# Nanobody variants against a bacterial flavin reductase

A methionine on a strand, leading into a glycine-rich turn, marks this site on a bacterial flavin reductase. Nearby strands and loops add several glutamates, a lysine and a threonine.

Target sequence: MVKATDFKNAMSFLSSAVNVVTTMGDAGRHGFTASAVCSVTDTPPTLLVCMNKSSRSHLSFLENKVLCVNVLNAEQEHLANSFASSKLSSDERFKLAEWGALETGAPILKNALVSFDCEISQIQEVGTHTIFICPIVAIQKNQQDQALVYFNRHYHQVGETVFV

Starting nanobody sequence: QWQLVESGGGLVQAGGSLRLSCTASGRSDDTHFMGWYRQTAGNEREWVAFIWKSGFTAYADSVKGRFTISRDNAKNTVYLQMNSLKPEDTAVYYCARKYFDDRLFGLYPYWGQGTPVTVSS

Backbone model:
Amino acid sequence: MVKATDFKNAMSFLSSAVNVVTTMGDAGRHGFTASAVCSVTDTPPTLLVCMNKSSRSHLSFLENKVLCVNVLNAEQEHLANSFASSKLSSDERFKLAEWGALETGAPILKNALVSFDCEISQIQEVGTHTIFICPIVAIQKNQQDQALVYFNRHYHQVGETVFV
Amino acid sequence: QWQLVESGGGLVQAGGSLRLSCTASGRSDDTHFMGWYRQTAGNEREWVAFIWKSGFTAYADSVKGRFTISRDNAKNTVYLQMNSLKPEDTAVYYCARKYFDDRLFGLYPYWGQGTPVTVSS
């Protein structure tokens, strides 16, 4: 059996985009910082999001049944930290940025690298986490072209290319 | 069987006000949210304002501070109060009901017929 500390240390080398995942509905407006987001299929266009069941907003995502994955650009590290901080209320977190909506009502981050507006169609529980299966119903791509990446326990900026 | 009936559109001078109404008939206990969209010729509908059953609201940036969405549950009616109107607000305004079908999983719209709003300079 792999130790949890060994697992966490090894996973820190799996470079990941940094996202703020949001929801809105009768259970209110909520969001959290996530790296466990993955494309599933394009037929129909679908992503997955993993969320800790102990999160204060986990029930709200289940009740609202919609979410948006807001992929952060390289200048949005402060939002990544804020939506991961237990010291801020939901309202305090959302005041740090400007938000819109597309089809589901889930908050769309202004100037995110890209936003995926989704329904939650299926859930699967695995240990401490829930996997949300999320058909994408709208996309907003903004002009930003540099991503925020988490690797080896630090944030990095990615998007500079060497022209050949 | 659902019907959404909009009213309150018309012609108004810039700086003026209008109040749109949308009355729903039929069952509403599966409504996720109601709201307003608008559409200009040759363009896709864009969202304007949403209101959830809980009373939470959201507004597009272009109307924030000028428009207010509200509802009267007894009358099954949603209102859009539009103040400080600009020529850019000229559009056909559509009421929408978005409901979540528990058996068919998914968020489905019902649309009203639309009510035209013209803001003259």

All structures and binding effects described here are predicted by computation, and none is measured.

At the start, the nanobody's CDR2 covers target M24 through G28 and reaches A101. CDR1 meets target T104, while CDR3 spans K65, E103, E119 and S121. Every replacement is in the nanobody and is made on the current lead, initially the starting design.

## 1. F100W

F100 in CDR3 rests against target K65. With tryptophan, the variant ranks higher and becomes the current lead. W100 keeps K65 and also reaches target E119, so the larger ring probably spans these long side chains better.

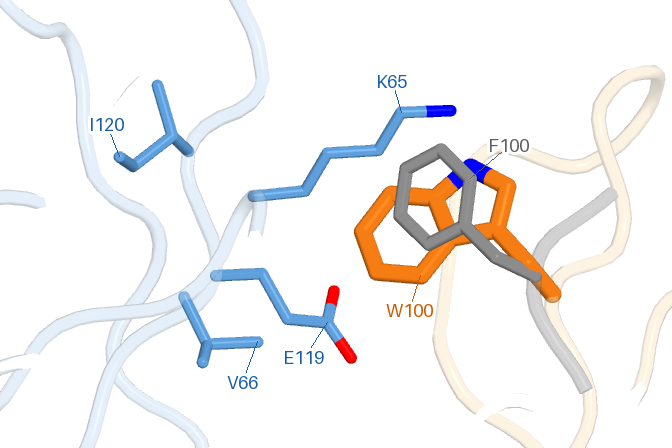
F100W, with the old side chain in gray, the new in orange, and target K65, V66, E119 and I120 in blue. The close-ups each come from a single predicted structure, whose polar contacts are dashed; some don't hold up in repeat predictions, and the text doesn't count them.

## 2. F56A

F56 in CDR2 lies against target M24 and G28. Alanine is predicted to impair binding severely, and the lead stays. The model finds no reliable pose, plausibly because a methyl group cannot cover the methionine as a ring does.

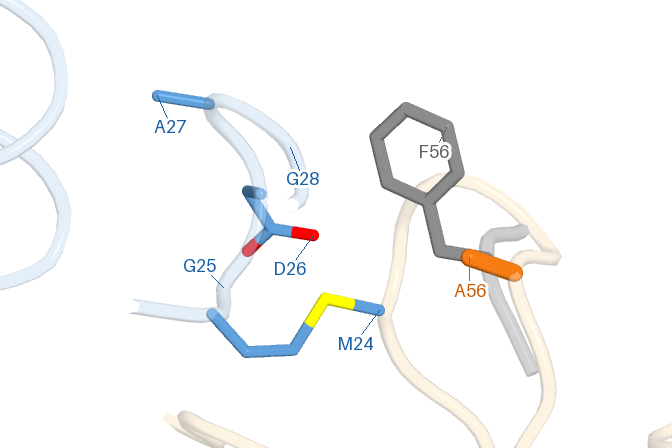
F56A beside target M24 through G28.

## 3. F50D

F50 in CDR2 contacts target A101 and G105. The aspartate variant scores far below the lead and is dropped. Its placement is uncertain, but burying a charge against these small, uncharged residues is likely to be costly.

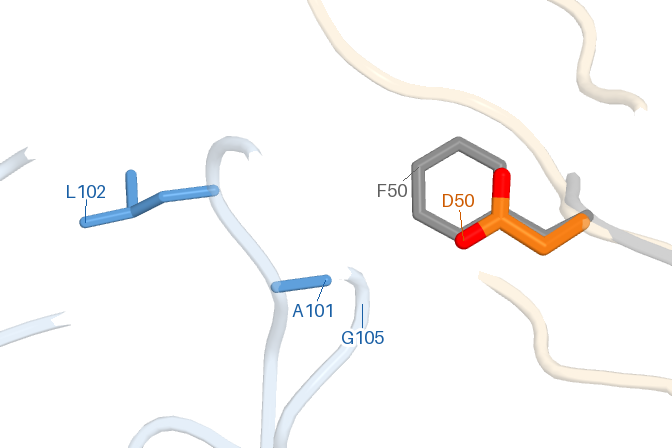
F50D, overlaid on the lead's pose, near target A101, L102 and G105.

## 4. F33Y

F33 in CDR1 sits against target T104. Tyrosine is predicted to be strongly deleterious, so F33 stays. No dependable pose emerges. The only addition is a hydroxyl, which suggests that the position tolerates extra polarity or length poorly.

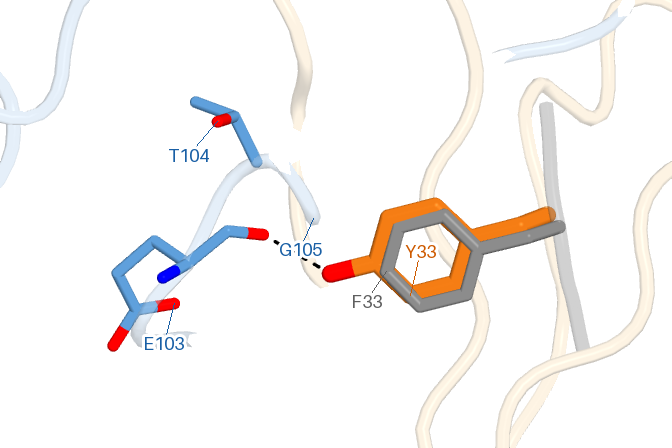
F33Y beside target E103, T104 and G105.

## 5. F33T

The same ring on target T104 now gives way to a small, branched threonine. This variant ranks far lower and is set aside. It has no settled pose either. With both a large and a small hydroxyl-bearing residue disfavored, position 33 may need a nonpolar side chain.

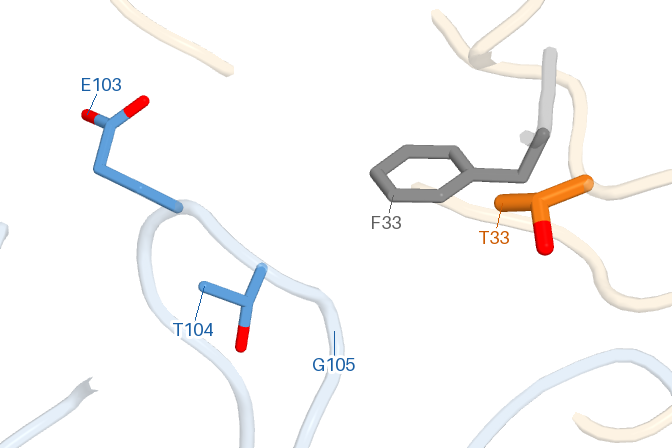
F33T beside target E103, T104 and G105.

## 6. W52F, K53Y and W100E

In CDR2, W52 covers target M24, G25 and G105, and the K53 backbone hydrogen-bonds to D26. In CDR3, W100 lies on target K65 and E119. Together, the replacements score far below the lead and are discarded. The model cannot place the variant reliably. Losing both tryptophans and putting a carboxylate near target E119 could each hurt, but the effects cannot be separated.

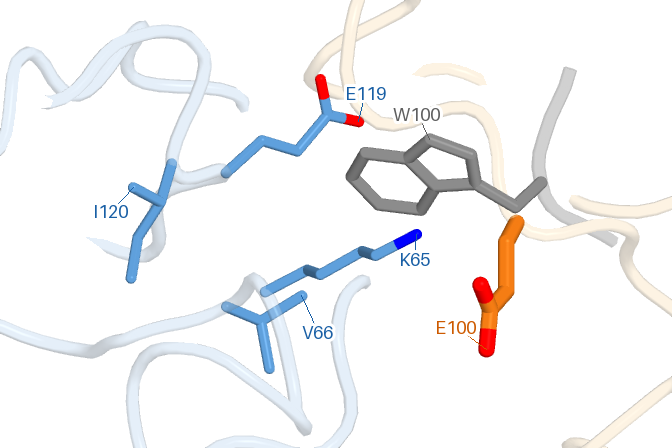
W100E, overlaid on the lead's pose, near target K65 and E119.

## 7. W52L

Here W52 alone changes, at its contact with target M24, G25 and G105. By the model, the leucine variant is much less likely to bind, and W52 is retained. There is no trustworthy pose. Leucine is hydrophobic but probably lacks the broad, flat face needed to bridge the glycines of two target loops.

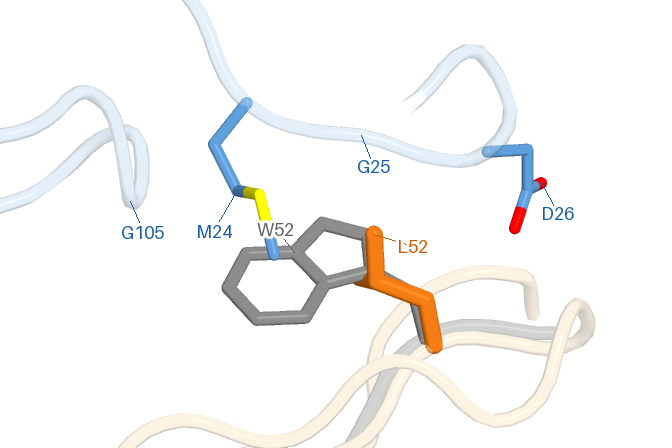
W52L, overlaid on the lead's pose, near target M24, G25 and G105.

## 8. F33L, K53N and F105A

F33 contacts target T104, the K53 backbone bonds to target D26, and F105 in CDR3 leans on target I120 and S121. The combination ranks far higher and becomes the current lead.

L33 only grazes target T104 and G105, N53 keeps the backbone bond, and A105 still meets S121. Framework W47 loses a hydrogen bond to the target A101 backbone. These lighter contacts do not explain the gain. Smaller side chains may let the loops settle more easily, but no single replacement can take the credit.

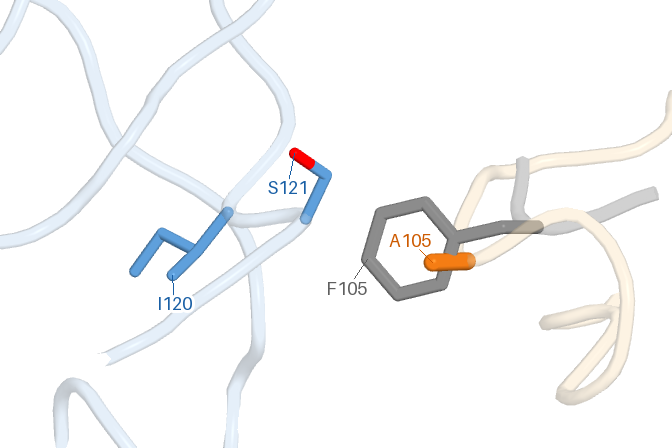
F105A beside target I120 and S121.

## 9. A105G

Glycine removes the methyl group of A105, which rests on target S121. The variant ranks lower, so alanine stays. G105 merely brushes target E119, while nanobody H32 in CDR1 shifts its hydrogen bond from the backbone of target N64 to that of T104 and meets V66. Lost packing or a looser CDR3 may be responsible.

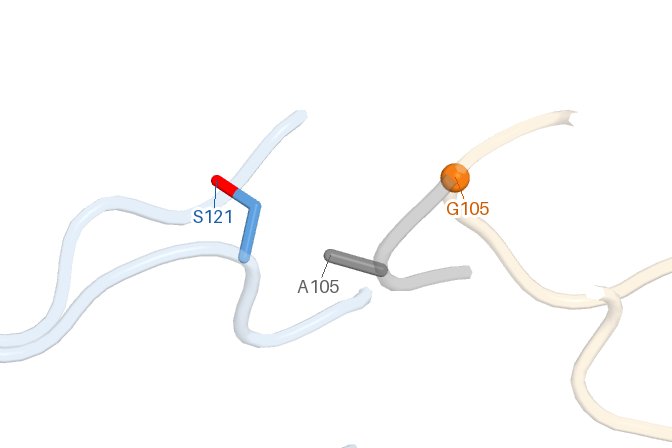
A105G beside target S121.

## 10. S54R, F56S and L107Q

S54 in CDR2 hydrogen-bonds to target D26 through both backbone and side chain, and F56 covers M24 and G28. L107 in CDR3 contacts target V66 and T104, its backbone bonding to E119. The set is predicted to impair binding greatly and is not kept. No clear pose results. Making two hydrophobic contacts polar and crowding D26 are all possible causes.

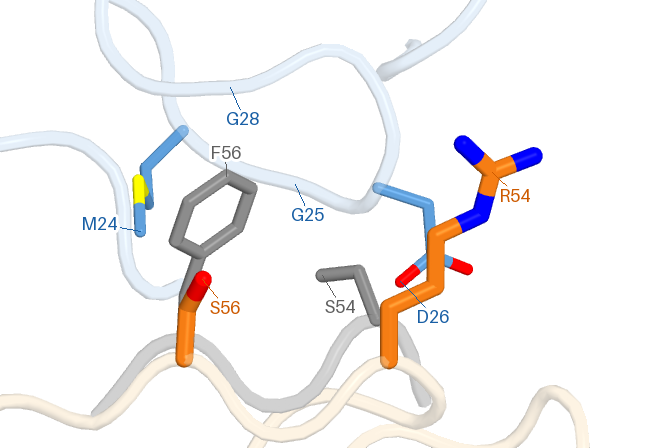
S54R and F56S, overlaid on the lead's pose, near target M24, D26 and G28.

## 11. G106R

G106 in CDR3 makes only glancing contact with target E119. Arginine is predicted to be beneficial, and this variant becomes the current lead. R106 also just skims E119, so direct contacts do not account for the gain. A positive charge may suit this acidic surface, or replacing glycine may steady the loop.

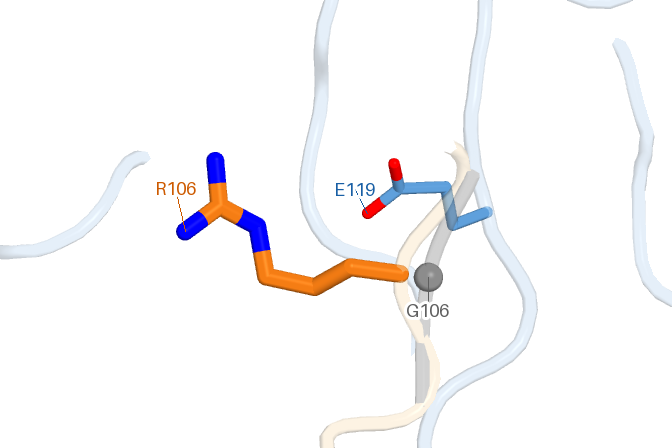
G106R beside target E119.

## 12. H32Y, L33Y and N53S

H32 hydrogen-bonds to the target N64 backbone, L33 lightly touches T104 and G105, and the N53 backbone bonds to D26. The variant scores far below the lead, which stands.

Y32 keeps the N64 bond and adds packing there, Y33 bonds to the target E103 backbone, and S53 bonds to D26. These contacts look reasonable and leave the drop unexplained. Y33 is a suspect, given variant 4, but is not isolated here.

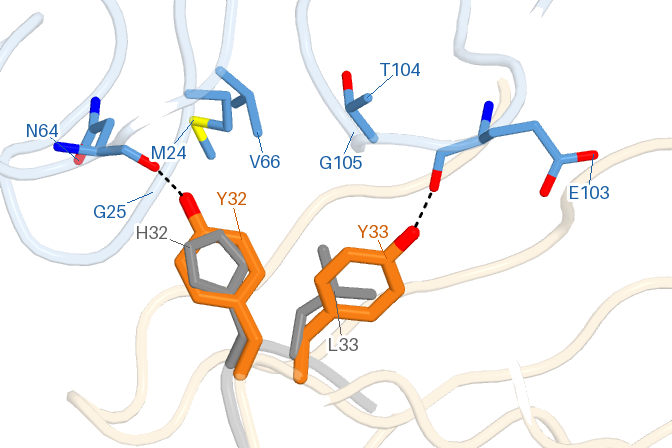
H32Y and L33Y near target N64, V66, E103 and T104.

## 13. N53K, F56A and Y108S

N53 bonds through its backbone to target D26, F56 lies on M24 and G28, and Y108 in CDR3 has no persistent target contact. The combination is predicted to be deleterious and is dropped.

K53 forms a salt bridge with target D26, but nanobody S54 loses its hold on that residue. A56 scarcely reaches M24, and S108 makes no lasting contact. Nanobody H32 and W47 gain bonds to the target backbone at T104 and A101, respectively. The losses at positions 54 and 56 probably outweigh these additions.

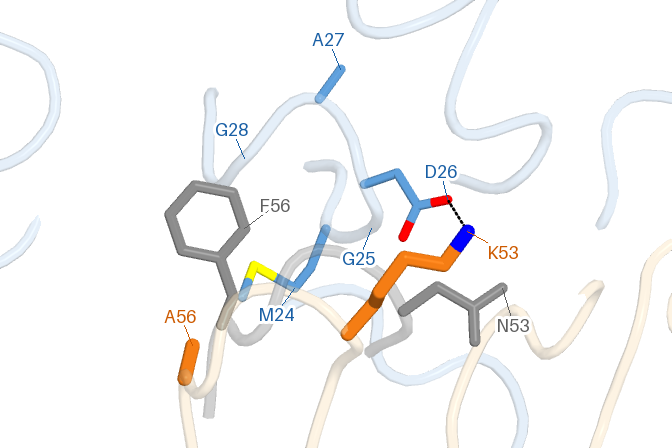
F56A and N53K beside target M24 through G28.

## 14. L33F, W100L and L107Y

L33 grazes target T104 and G105, and W100 spans K65 and E119. L107 sits against target T104 and E119, its backbone bonding to the latter. This variant ranks far lower, leaving the lead unchanged. Its pose is unresolved. Two added rings might crowd T104, while leucine at 100 would cover less surface.

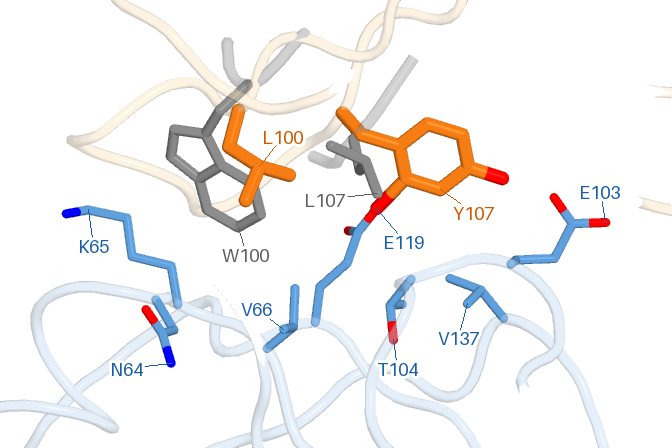
L107Y and W100L near target K65, V66, T104 and E119.

## 15. W100H

Histidine puts a smaller, more polar ring where W100 meets target K65 and E119. The model rates the variant much less likely to bind, so tryptophan stays. H100 keeps K65 and bonds to the target N64 backbone but loses E119. Nanobody H32 gains contact with target V66 and a bond to the T104 backbone. As in variant 1, broad ring coverage appears to matter, here more than added hydrogen bonds.

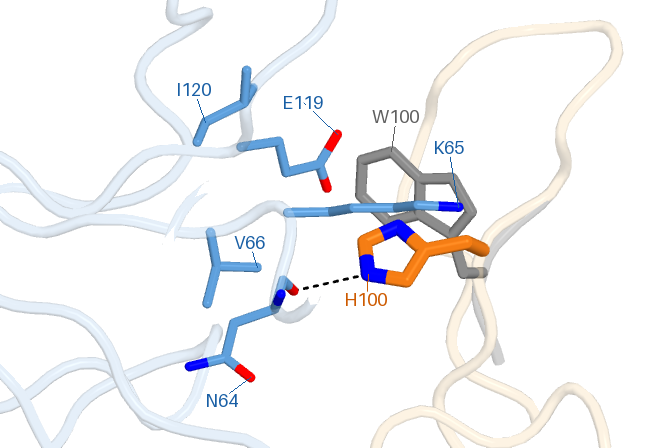
W100H near target N64, K65 and E119.

## 16. W52A, S54G and F56L

In CDR2, W52 covers target M24, G25 and G105, S54 hydrogen-bonds to D26, and F56 contacts M24 and G28. The replacements are predicted to be strongly deleterious and are not carried forward.

A52 retains only G25, G54 hardly meets D26, and L56 touches M24, G28 and R29. Elsewhere, nanobody H32 gains target V66 and a bond to the T104 backbone, and K98 settles against target E103. These gains apparently cannot offset a pared-down CDR2, although each replacement's share is unknown.

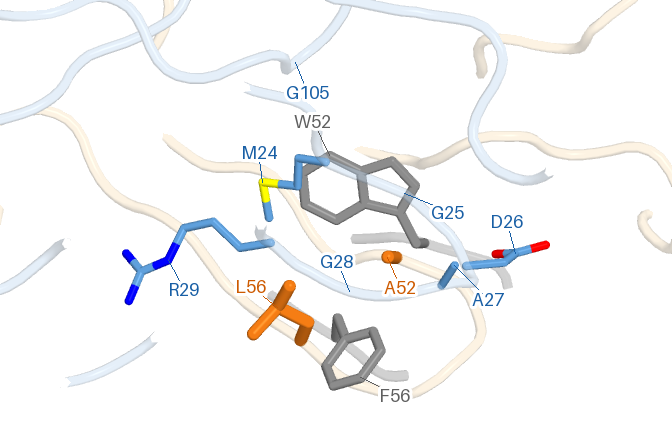
F56L and W52A near target M24, G25, G28, R29 and G105.

## The final design

Variant 11 is the best overall. It carries F33L, K53N, F100W, F105A and G106R, ranks far higher than the start, and has a confidently predicted interface.

Final sequence: QWQLVESGGGLVQAGGSLRLSCTASGRSDDTHLMGWYRQTAGNEREWVAFIWNSGFTAYADSVKGRFTISRDNAKNTVYLQMNSLKPEDTAVYYCARKYWDDRLARLYPYWGQGTPVTVSS

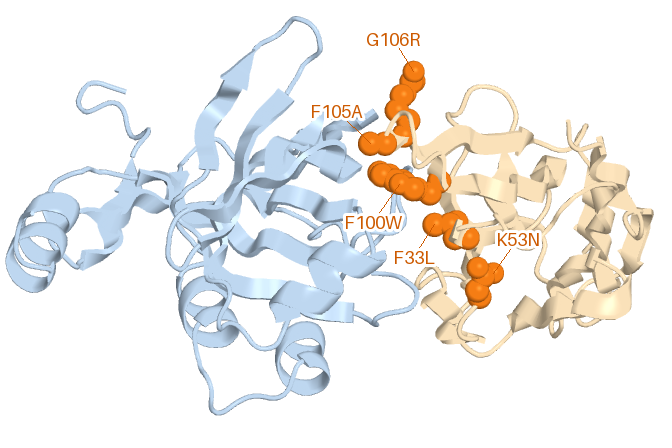
The final complex, with the target in pale blue, the nanobody in pale orange, and side chains that differ from the start as orange spheres.

## What this target wants from a binder

The predictions favor broad aromatic side chains: W52 and F56 around target M24 and its neighboring glycines, F50 on target A101 and G105, and W100 across target K65 and E119.

Polar contacts surround these rings. Nanobody N53 and S54 hydrogen-bond to target D26, and L107 combines a backbone bond to target E119 with packing against T104, though these positions change only in combinations. The salt bridge from nanobody K98 to target E103 and the framework contacts of Y37 and W47 are untested.

Elsewhere, the model prefers a nonpolar residue at 33, alanine over glycine at 105, and arginine over glycine at 106. The advantage of leucine at 33 and alanine at 105 over phenylalanine rests on one combined variant. The predictions argue against shrinking the rings at 52, 56 or 100, placing an acid at 50, or adding a hydroxyl at 33. In these variants, new hydrogen bonds or a salt bridge do not make up for losing those rings.